Client: Which surface of toxin CcdB, from Enterovirga rhinocerotis, does this antibody Fv cover?

The target is: MRQFSVCRLKGRSGTLSGRLVVVLQHDLLSDLRTRIVAPLLSLTEADAIGRIAPEVAFGGRRYRLCLYELMTIDISSLSEPSGTVDVHDAVMRGIDQIFAGV

The starting binder is: VH: QVQLVQSGAEVKKPGASVKVSCRASGYTVSTVEISWVRQAPGQGLEWMGWIVHQFDIEDYSQKLQGRVTMTTDTSTNTVYMELRTLQSDDTAVYYCARGLEDEDSGYFTGNYDVWGQGTTVTVSS VL: DVVMTQSPLSLPVTLGQPASISCRSSQSRGPFGRKIQVNWFQQGPGQSPRRLIYKTSNRASGVPDRFSGSGSGTDFTLKISRVEAEDVGVYYCMQGPDGLYTFGGGTKVEIK

In silico complex, binder last:
């Protein structure tokens, strides 16, 4: 599971299954059993805009990458990736805002 | 022609299991949501769970967790629902239904455009 | 879980008159922030359900334009502008923002 892969949360725990997420965790940490992810939501479903929810194109659709909703997910609960997104700089800017206020 | 065709009626005793089939035609069953919905006599619709085989997604209602399993046979384009440890209150008509990804969000949303004909399962002593 | 409450449970109507069915959700969003959307299904006697409305207000193909859906937040409505004899049956709302779908209890529409 590589950094910036787009996955779905797979079966179990009800309301989480089928949700689109992006892996944010750096590949150097790939030996861990978990991945830090953030959800993709449609532009109308996201609660925030700006740096903490950058716009991302994937699969012919436009999403908000909701960095303010980080989750830690066991790797066994992530589907095979559907692709990747090129979001490194947008993620770093959003994370800086969330944790450092800049 | 887009269809879902289910297996025939079943009569079971308490404690047994039932396995209902749902065969898709006109599309590949593994690429869509297949949900199972049941209806006890004189009652409303109750969602049981869903499977999206392509993504290895499956989930079940809390009430049925541990008693129900859904599987896909891609060679026959068929989804199965197995309900174990049957009780009399499992007597119902069981439906399968197809849901497509929402075009705007990319999520499955229970937008059931095709329903099977229903399978009556009777659980009696 | 999101609970969907339909009213009325039974709706006797006169042919040609309007009908309105209410569906209320216990919350406006699913556990992970998705806004509630409602699908509506119709079930005639002895029949499988069929889709009427999806995503709150979109009429399914082949559904007469006398059916309309509306709502937002926790309050959703199905309207039939002029009831016809073929409209008898039970109507169900359903929500499914995050994969655990829940149906309302149903509204039985019948002709007086």
């Amino acid at each position: 599971m590589r950094q910036f892969s787009v996955c779905r949360l797979k079966g179990r725990s009800g309301t989480l299954s089928g949700r689109l997420v992006v892996v944010l965790q750096h590949d150097l940490l790939s030996d861990l059993r978990t991945r830090i992810v953030a959800p993709l939501l449609s532009l109308t479903e996201a609660d925030a805009i700006g740096r903490i929810a950058p716009e991302v194109a994937f699969g012919g659709r436009r999403y908000r990458l909701c960095l303010y909703e980080l989750m830690t997910i066991d790797i066994s609960s992530l589907s095979e990736p559907s692709g990747t997104v090129d979001v490194h700089d947008a993620v770093m800017r959003g994370i800086d805002q969330i944790f450092a206020g800049v | 022609q887009v269809q879902l065709v289910q297996s025939g009626a079943e009569v079971k005793k308490p404690g047994a299991s039932v396995k209902v089939s749902c065969r898709a035609s006109g599309y590949t069953v593994s690429t869509v949501e297949i949900s199972w919905v049941r209806q006890a006599p004189g009652q409303g619709l109750e969602w049981m769970g869903w499977i999206v085989h392509q993504f290895d997604i499956e989930d079940y209602s809390q009430k049925l967790q541990g008693r129900v399993t859904m599987t896909t046979d891609t060679s026959t384009n068929t989804v199965y629902m197995e309900l174990r440890t049957l009780q009399s209150d499992d007597t119902a008509v069981y439906y399968c239904a197809r849901g497509l990804e929402d075009e705007d969000s990319g999520y499955f949303t229970g937008n059931y455009d095709v329903w099977g004909q229903g399978t009556t399962v009777t659980v009696s002593s | 879980d999101v609970v969907m409450t339909q009213s009325p449970l039974s709706l006797p109507v006169t042919l040609g008159q309007p009908a309105s069915i209410s569906c209320r959700s216990s919350q406006s969003r699913g556990p992970f922030g998705r806004k509630i959307q409602v699908n509506w299904f119709q079930q005639g006697p002895g029949q499988s359900p069929r889709r009427l409305i999806y995503k709150t207000s979109n009429r399914a193909s082949g559904v007469p334009d006398r059916f309309s859906g509306s709502g937002s937040g926790t309050d959703f409505t199905l309207k039939i502008s002029r009831v016809e004899a073929e409209d008898v049956g039970v109507y169900y709302c359903m929500q499914g923002p995050d994969g655990l779908y829940t149906f309302g209890g149903g509204t039985k529409v019948e002709i007086k």

Consultant: It covers an arginine-rich patch of strands, including Arg8, Arg19 and Arg61, and neighbouring loops, notably Lys10 to Ser17. All structures and outcomes here come from computation, not measurement. Numbering is sequential along each chain; H: and L: mark the binder's heavy and light chains, and unprefixed residues are the target's.

Client: Does H:F108D improve or worsen binding?

Consultant: It is predicted to worsen it greatly. H:Phe108, in CDR-H3, only grazes Arg8, yet aspartate there leaves no reliable pose. So little contact cannot explain the loss; perhaps the ring supports the loop's shape.

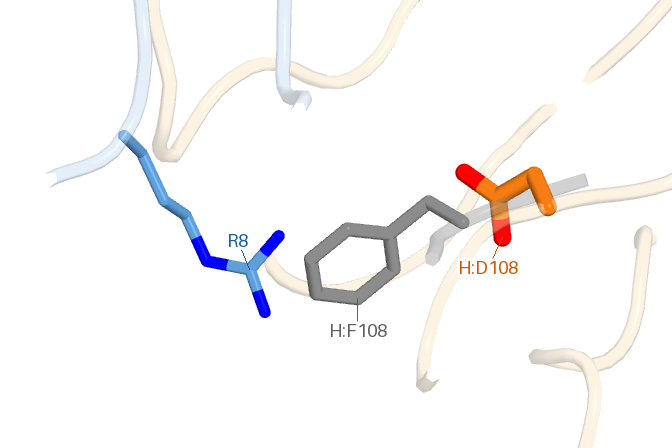
H:F108D is shown near Arg8, with the old side chain gray, the new one orange and target residues blue. Dashes in these pictures mark polar contacts in a single prediction; the text counts only contacts that most of the models share.

Client: How does H:I57S + H:Y107I rank against the current lead?

Consultant: Far below it, with no dependable pose predicted. In the lead, still the starting design, H:Ile57 of CDR-H2 rests against Arg8, while H:Tyr107 of CDR-H3 lies on Arg19 and Leu20 and hydrogen-bonds to the backbone of Leu20 and Leu40. Both side chains shrink, and the blame cannot be divided.

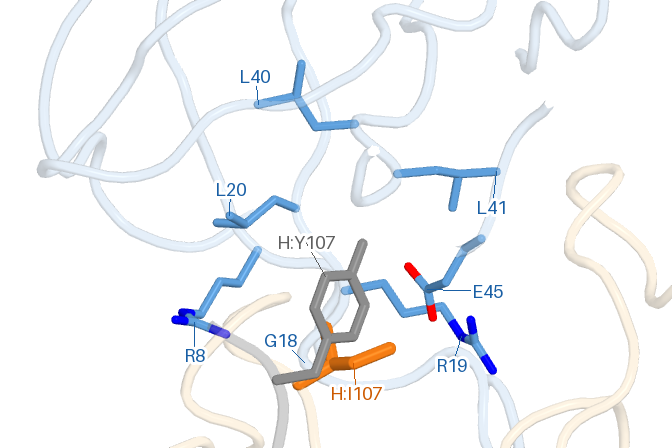
H:Y107I is shown with Arg8, Arg19, Leu20 and Leu40.

Client: Should H:G106N + L:F32W keep, gain or lose binding?

Consultant: It is likely to lose some. H:Asn106 keeps glycine's backbone bond to Arg8 and adds contacts with Leu20, Arg61 and Tyr63. In CDR-L1, however, L:Trp32 retains only Leu16, giving up phenylalanine's contacts with Thr15 and Arg19. The added bulk may fit poorly at either site.

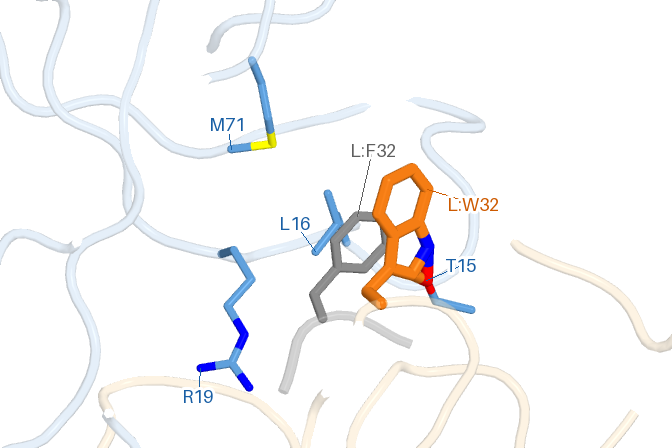
L:F32W is shown with Thr15, Leu16, Arg19 and Met71.

Client: What would you expect from L:L100P?

Consultant: Expect roughly unchanged binding. This CDR-L3 position trades contact with Gly14 for Thr15. Elsewhere, a salt bridge forms between H:Glu58 and Arg12 while one between L:Arg34 and Glu45 disappears, possibly an even exchange. The lead stays.

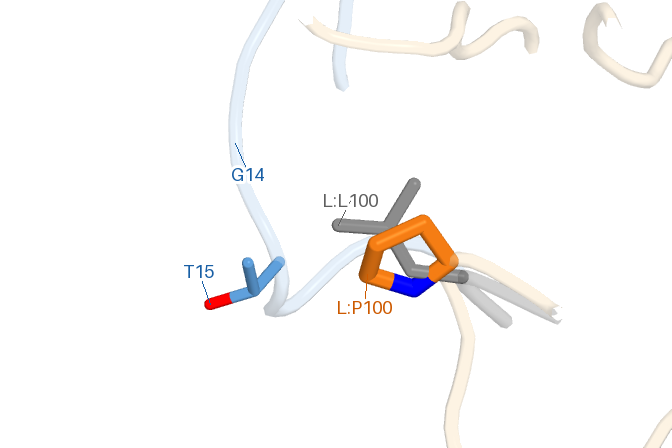
L:L100P is shown with Gly14 and Thr15.

Client: Tell me if L:G99V compromises binding.

Consultant: It doesn't; predicted binding strengthens, and this becomes the current lead. L:Gly99, in CDR-L3, had no lasting target contact, whereas valine sits against Thr15. A small branched side chain plausibly fills unused space beside that loop.

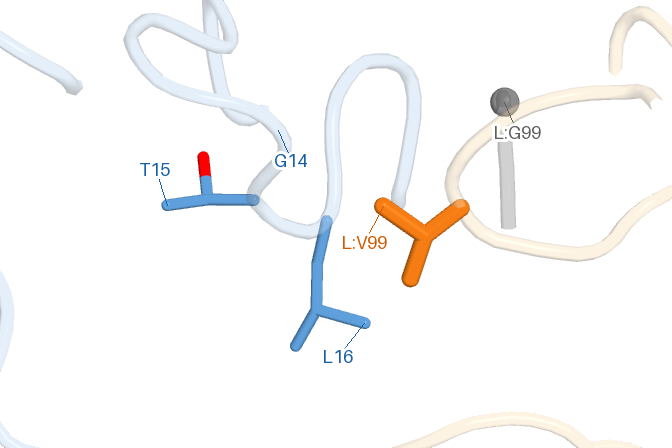
L:G99V is shown with Gly14, Thr15 and Leu16, the old binder overlaid on the new pose.

Client: Is H:Y107I + L:F32G predicted to strengthen or weaken binding?

Consultant: To strengthen it, so both changes carry forward. H:Ile107 keeps contact with Leu20 but lacks tyrosine's hydrogen bonds. L:Gly32 lets go of Leu16 and keeps the backbone bond to Arg19. New salt bridges join L:Asp98 to Arg19 and L:Lys35 to Asp47, so removing two rings may let the light chain settle closer. Neither change earns the credit alone, but isoleucine at H:107 is evidently workable here.

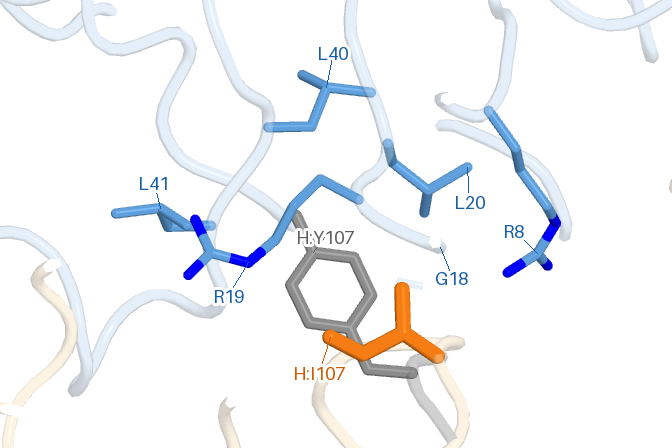
H:Y107I is shown with Arg19, Leu20, Leu40 and Leu41.

Client: Can you tell me whether H:D102K + L:R34K improves or worsens binding to the target?

Consultant: It is predicted to worsen it. H:Asp102 in CDR-H3 brushed Arg61, and lysine finds no stable partner. L:Arg34 in CDR-L1 lay against Arg19 and Leu41 and paired with Glu69; L:Lys34 meets Arg62 instead, in a different pose. Either the added positive charge or the loss of arginine's broad tip could be responsible.

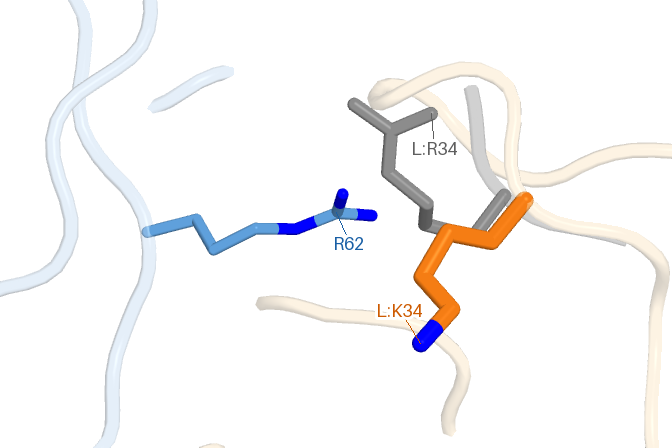
L:R34K is shown with Arg62, the old binder overlaid on the new pose.

Client: Where does H:D102V + H:F108M rank against the current lead?

Consultant: Far below it in predicted binding. H:Val102 skims Arg61 as aspartate did, and H:Met108 skims Ser17 instead of Arg8. The pose shifts, breaking hydrogen bonds from H:Asp59 to Ser17 and from the H:Glu103 backbone to Arg61. This fits a structural role for H:Phe108, though valine may contribute.

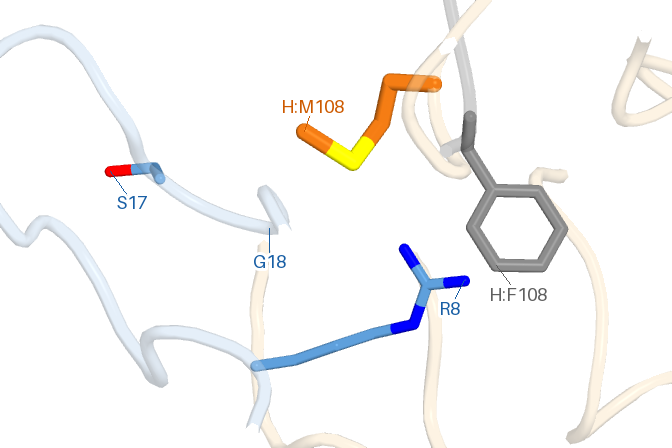
H:F108M is shown with Arg8, Ser17 and Gly18.

Client: Is H:W50Y + H:F108D expected to keep, gain or lose binding?

Consultant: It is likely to lose a great deal, and no credible pose emerges. H:Trp50, in CDR-H2, had rested on Ser17, with H:Phe108 just reaching Arg8. Since H:F108D alone did the same to the starting design, this round says little about tyrosine.

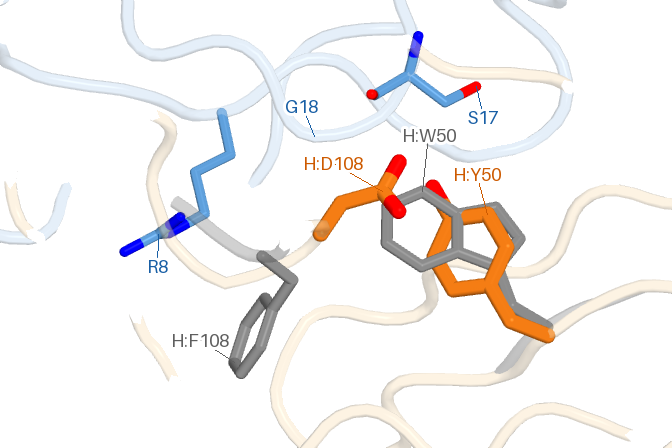
H:W50Y + H:F108D is shown with Arg8, Ser17 and Gly18, the variant overlaid on the earlier design's pose.

Client: What would you expect if L:G32F + L:D98E were applied?

Consultant: Expect weaker binding, probably. The restored phenylalanine touches Leu16, but the backbone bond to Arg19 goes, as does the bridge from L:Lys35 to Asp47. In CDR-L3, L:Glu98 still pairs with Arg19, yet the longer acid also approaches Glu45, which may repel it.

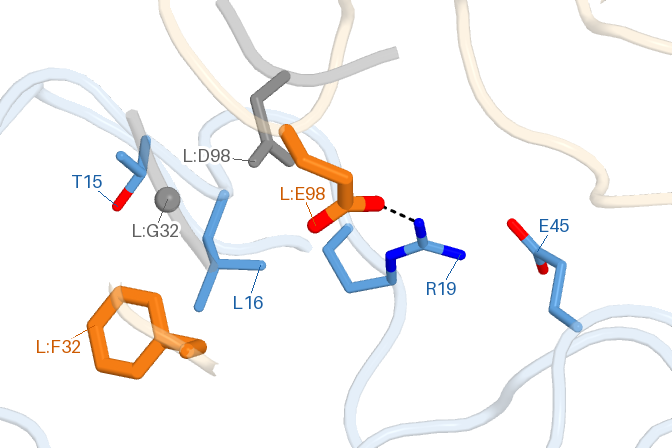
L:G32F + L:D98E is shown with Thr15, Leu16, Arg19 and Glu45, the old binder overlaid on the new pose.

Client: Tell me whether L:P31L + L:G32F compromises binding.

Consultant: Yes, severely, in the prediction. L:Pro31 sat on Thr15, whereas leucine moves to Leu16. L:Phe32 spreads across Leu16, Arg19, Pro39, Leu41, Glu69 and Met71, but the backbone bond to Arg19 is lost and L:Arg34 comes off that residue. Replacing a proline-glycine pair may reshape CDR-L1 at a cost the extra contact cannot repay.

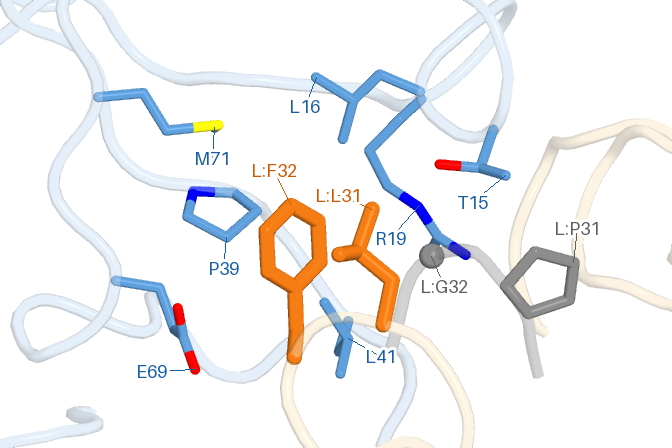
L:P31L + L:G32F is shown with Thr15, Leu16, Arg19, Leu41 and Glu69, the old binder overlaid on the new pose.

Client: Is H:D56Q + H:D104E predicted to strengthen or weaken binding?

Consultant: To strengthen it, making this the current lead. Both aspartates were only in glancing contact. In CDR-H2, H:Gln56 now hydrogen-bonds to Lys10, and its backbone bonds to that of Gly11. In CDR-H3, H:Glu104 lies against Ser42 and hydrogen-bonds to Thr44. Longer polar side chains seem to reach these partners better, though their shares are unknown. The gain comes despite losing the links from L:Gly32 to Arg19 and L:Lys35 to Asp47.

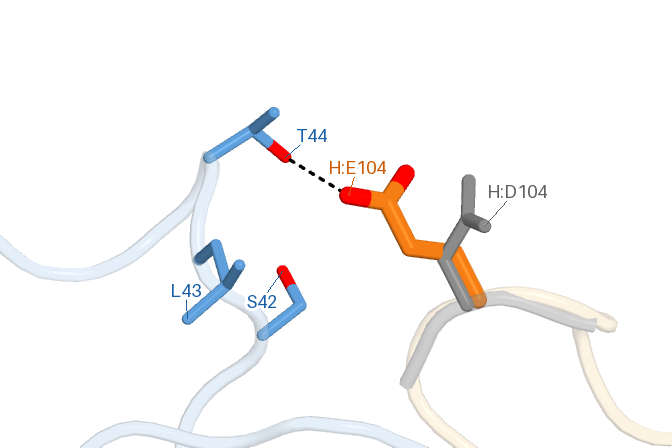
H:D104E is shown with Ser42, Leu43 and Thr44.

Client: Can you tell me whether H:W50T + H:D59L improves or worsens binding?

Consultant: It worsens predicted binding sharply. H:Thr50 cannot hold tryptophan's contact with Ser17. H:Leu59, also in CDR-H2, still touches Gly14 but cannot make aspartate's hydrogen bonds to Ser17 and the Gly14 backbone. That probably leaves polar groups on the target loop without partners.

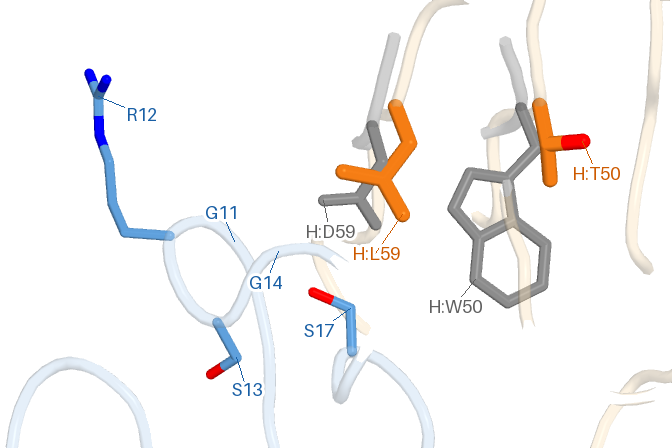
H:W50T + H:D59L is shown with the loop residues Gly11 to Gly14 and Ser17.

Client: How should H:E58D + L:P31M be ranked against the current lead?

Consultant: Below it, on the predictions. H:Asp58 keeps the salt bridge to Arg12, but its backbone bond moves from Gly11 to Arg12. L:Met31 gives up proline's seat on Thr15 and scarcely reaches Leu16. H:Asp59 also leaves Gly14 and L:Val99 leaves Thr15, suggesting a looser grip on the whole loop.

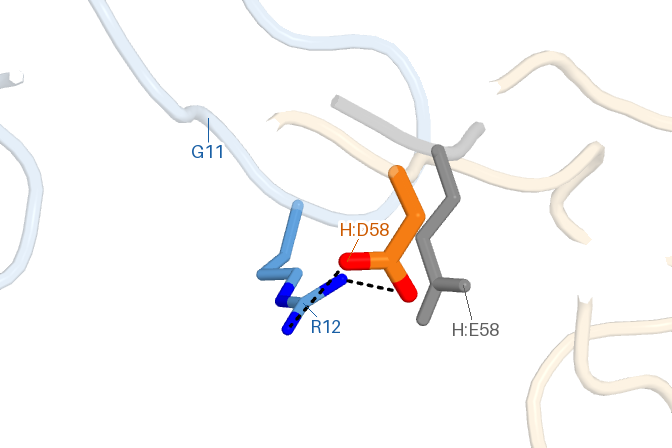
H:E58D is shown with Gly11 and Arg12.

Client: Should H:W50G keep, gain or lose binding?

Consultant: It is likely to keep it, and the lead stands. The Ser17 contact goes, along with backbone bonds to Gly11, but H:Glu33 and H:Trp47 now meet Leu16, perhaps compensating. With tryptophan dispensable, H:D59L becomes the likelier cause of the loss with H:W50T + H:D59L, although threonine need not behave like glycine.

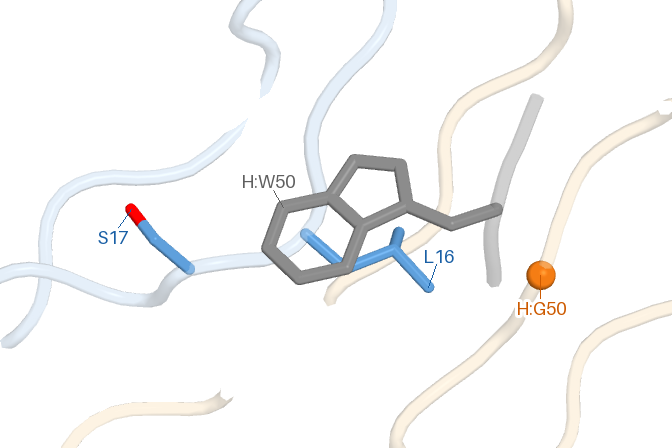
H:W50G is shown with Leu16 and Ser17.

Client: What do you expect from H:E104L + L:V99H?

Consultant: Expect much weaker binding, with no trustworthy pose. Leucine cannot make glutamate's hydrogen bond to Thr44, and histidine may be too bulky for valine's place against Thr15. Either could be at fault.

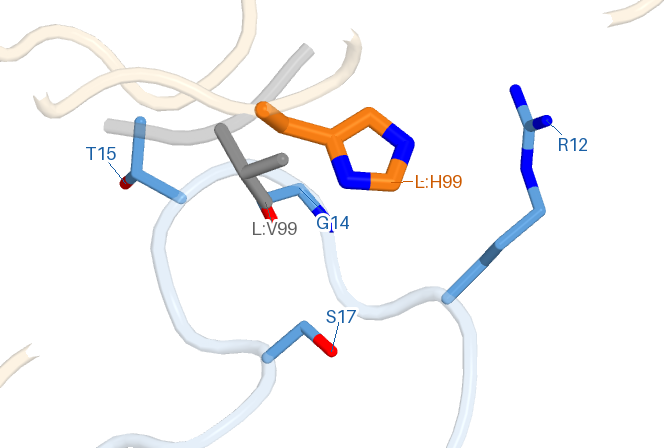
L:V99H is shown with Arg12, Gly14, Thr15 and Ser17.

Client: Tell me if H:F55G compromises binding.

Consultant: Yes, predicted binding falls. H:Phe55, in CDR-H2, lies against Arg8, whereas glycine merely brushes Lys10. An aromatic face suits arginine's flat, charged end, and a new bond from H:Asp59 to the Ser13 backbone apparently does not replace it.

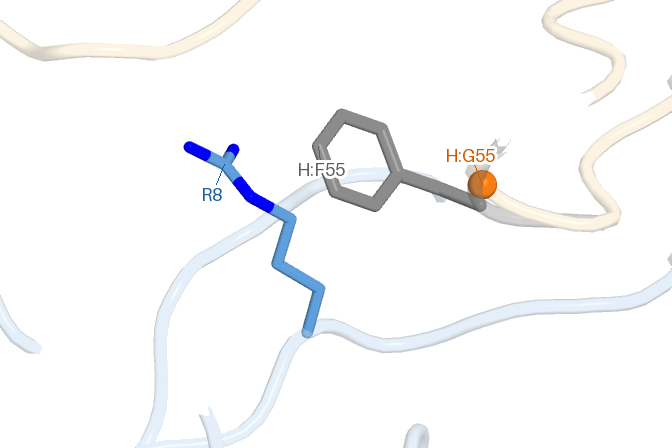
H:F55G is shown with Arg8.

Client: Is L:R34E predicted to strengthen or weaken binding?

Consultant: To weaken it greatly. L:Arg34 sits near the like-charged Arg19, but it also rests on that residue and Leu41 and pairs with Glu69. Glutamate instead bridges to Arg62 in a different pose. The lysine variant also changed pose, so arginine's shape may matter as well as its charge.

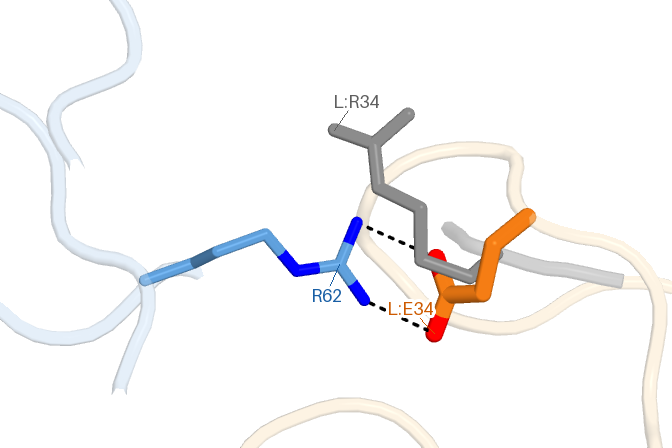
L:R34E is shown with Arg62, the old binder overlaid on the new pose.

Client: Which design is best overall?

Consultant: The one carrying H:D56Q + H:D104E + H:Y107I + L:F32G + L:G99V. It is predicted to bind far better than the starting design, with a confidently modelled interface.

Its sequence is: VH: QVQLVQSGAEVKKPGASVKVSCRASGYTVSTVEISWVRQAPGQGLEWMGWIVHQFQIEDYSQKLQGRVTMTTDTSTNTVYMELRTLQSDDTAVYYCARGLEDEESGIFTGNYDVWGQGTTVTVSS VL: DVVMTQSPLSLPVTLGQPASISCRSSQSRGPGGRKIQVNWFQQGPGQSPRRLIYKTSNRASGVPDRFSGSGSGTDFTLKISRVEAEDVGVYYCMQGPDVLYTFGGGTKVEIK

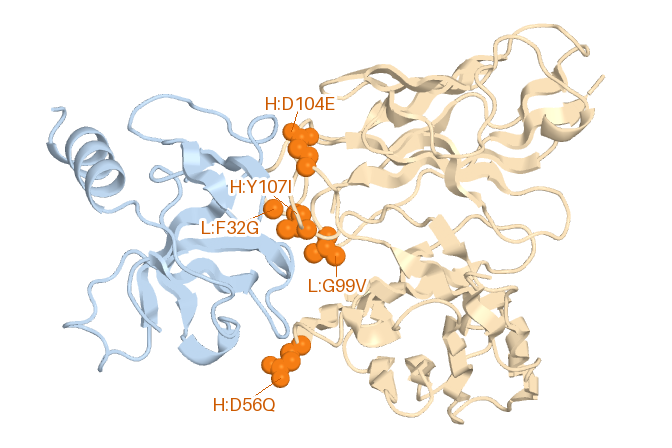
The whole final complex is shown with the target pale blue, the binder pale orange and the side chains that differ from the start as orange spheres.

Client: What does this target want from a binder?

Consultant: Along the Lys10 to Ser17 loop, the predictions favor polar partners at H:Gln56, H:Glu58 and H:Asp59, with compact L:Pro31 and L:Val99 against Thr15. They favor an aromatic H:Phe55 on Arg8 and a long basic L:Arg34 reaching Glu69. The best model also places H:Glu104 at Thr44, hydrophobic H:Ile107 on Arg19 and Leu20, and acids against arginines: L:Asp98 at Arg19, and the never-varied H:Glu101 at Arg8 and Arg61. Several of these preferences rest on paired changes.

H:50 tolerates glycine and L:100 tolerates proline. The predictions argue against replacing H:Phe108 despite its scant target contact, reversing the charge at L:34 or stripping the ring from H:55. More tentatively, they disfavor bulk at L:31, L:32 or L:99, and nonpolar side chains at H:59 or H:104.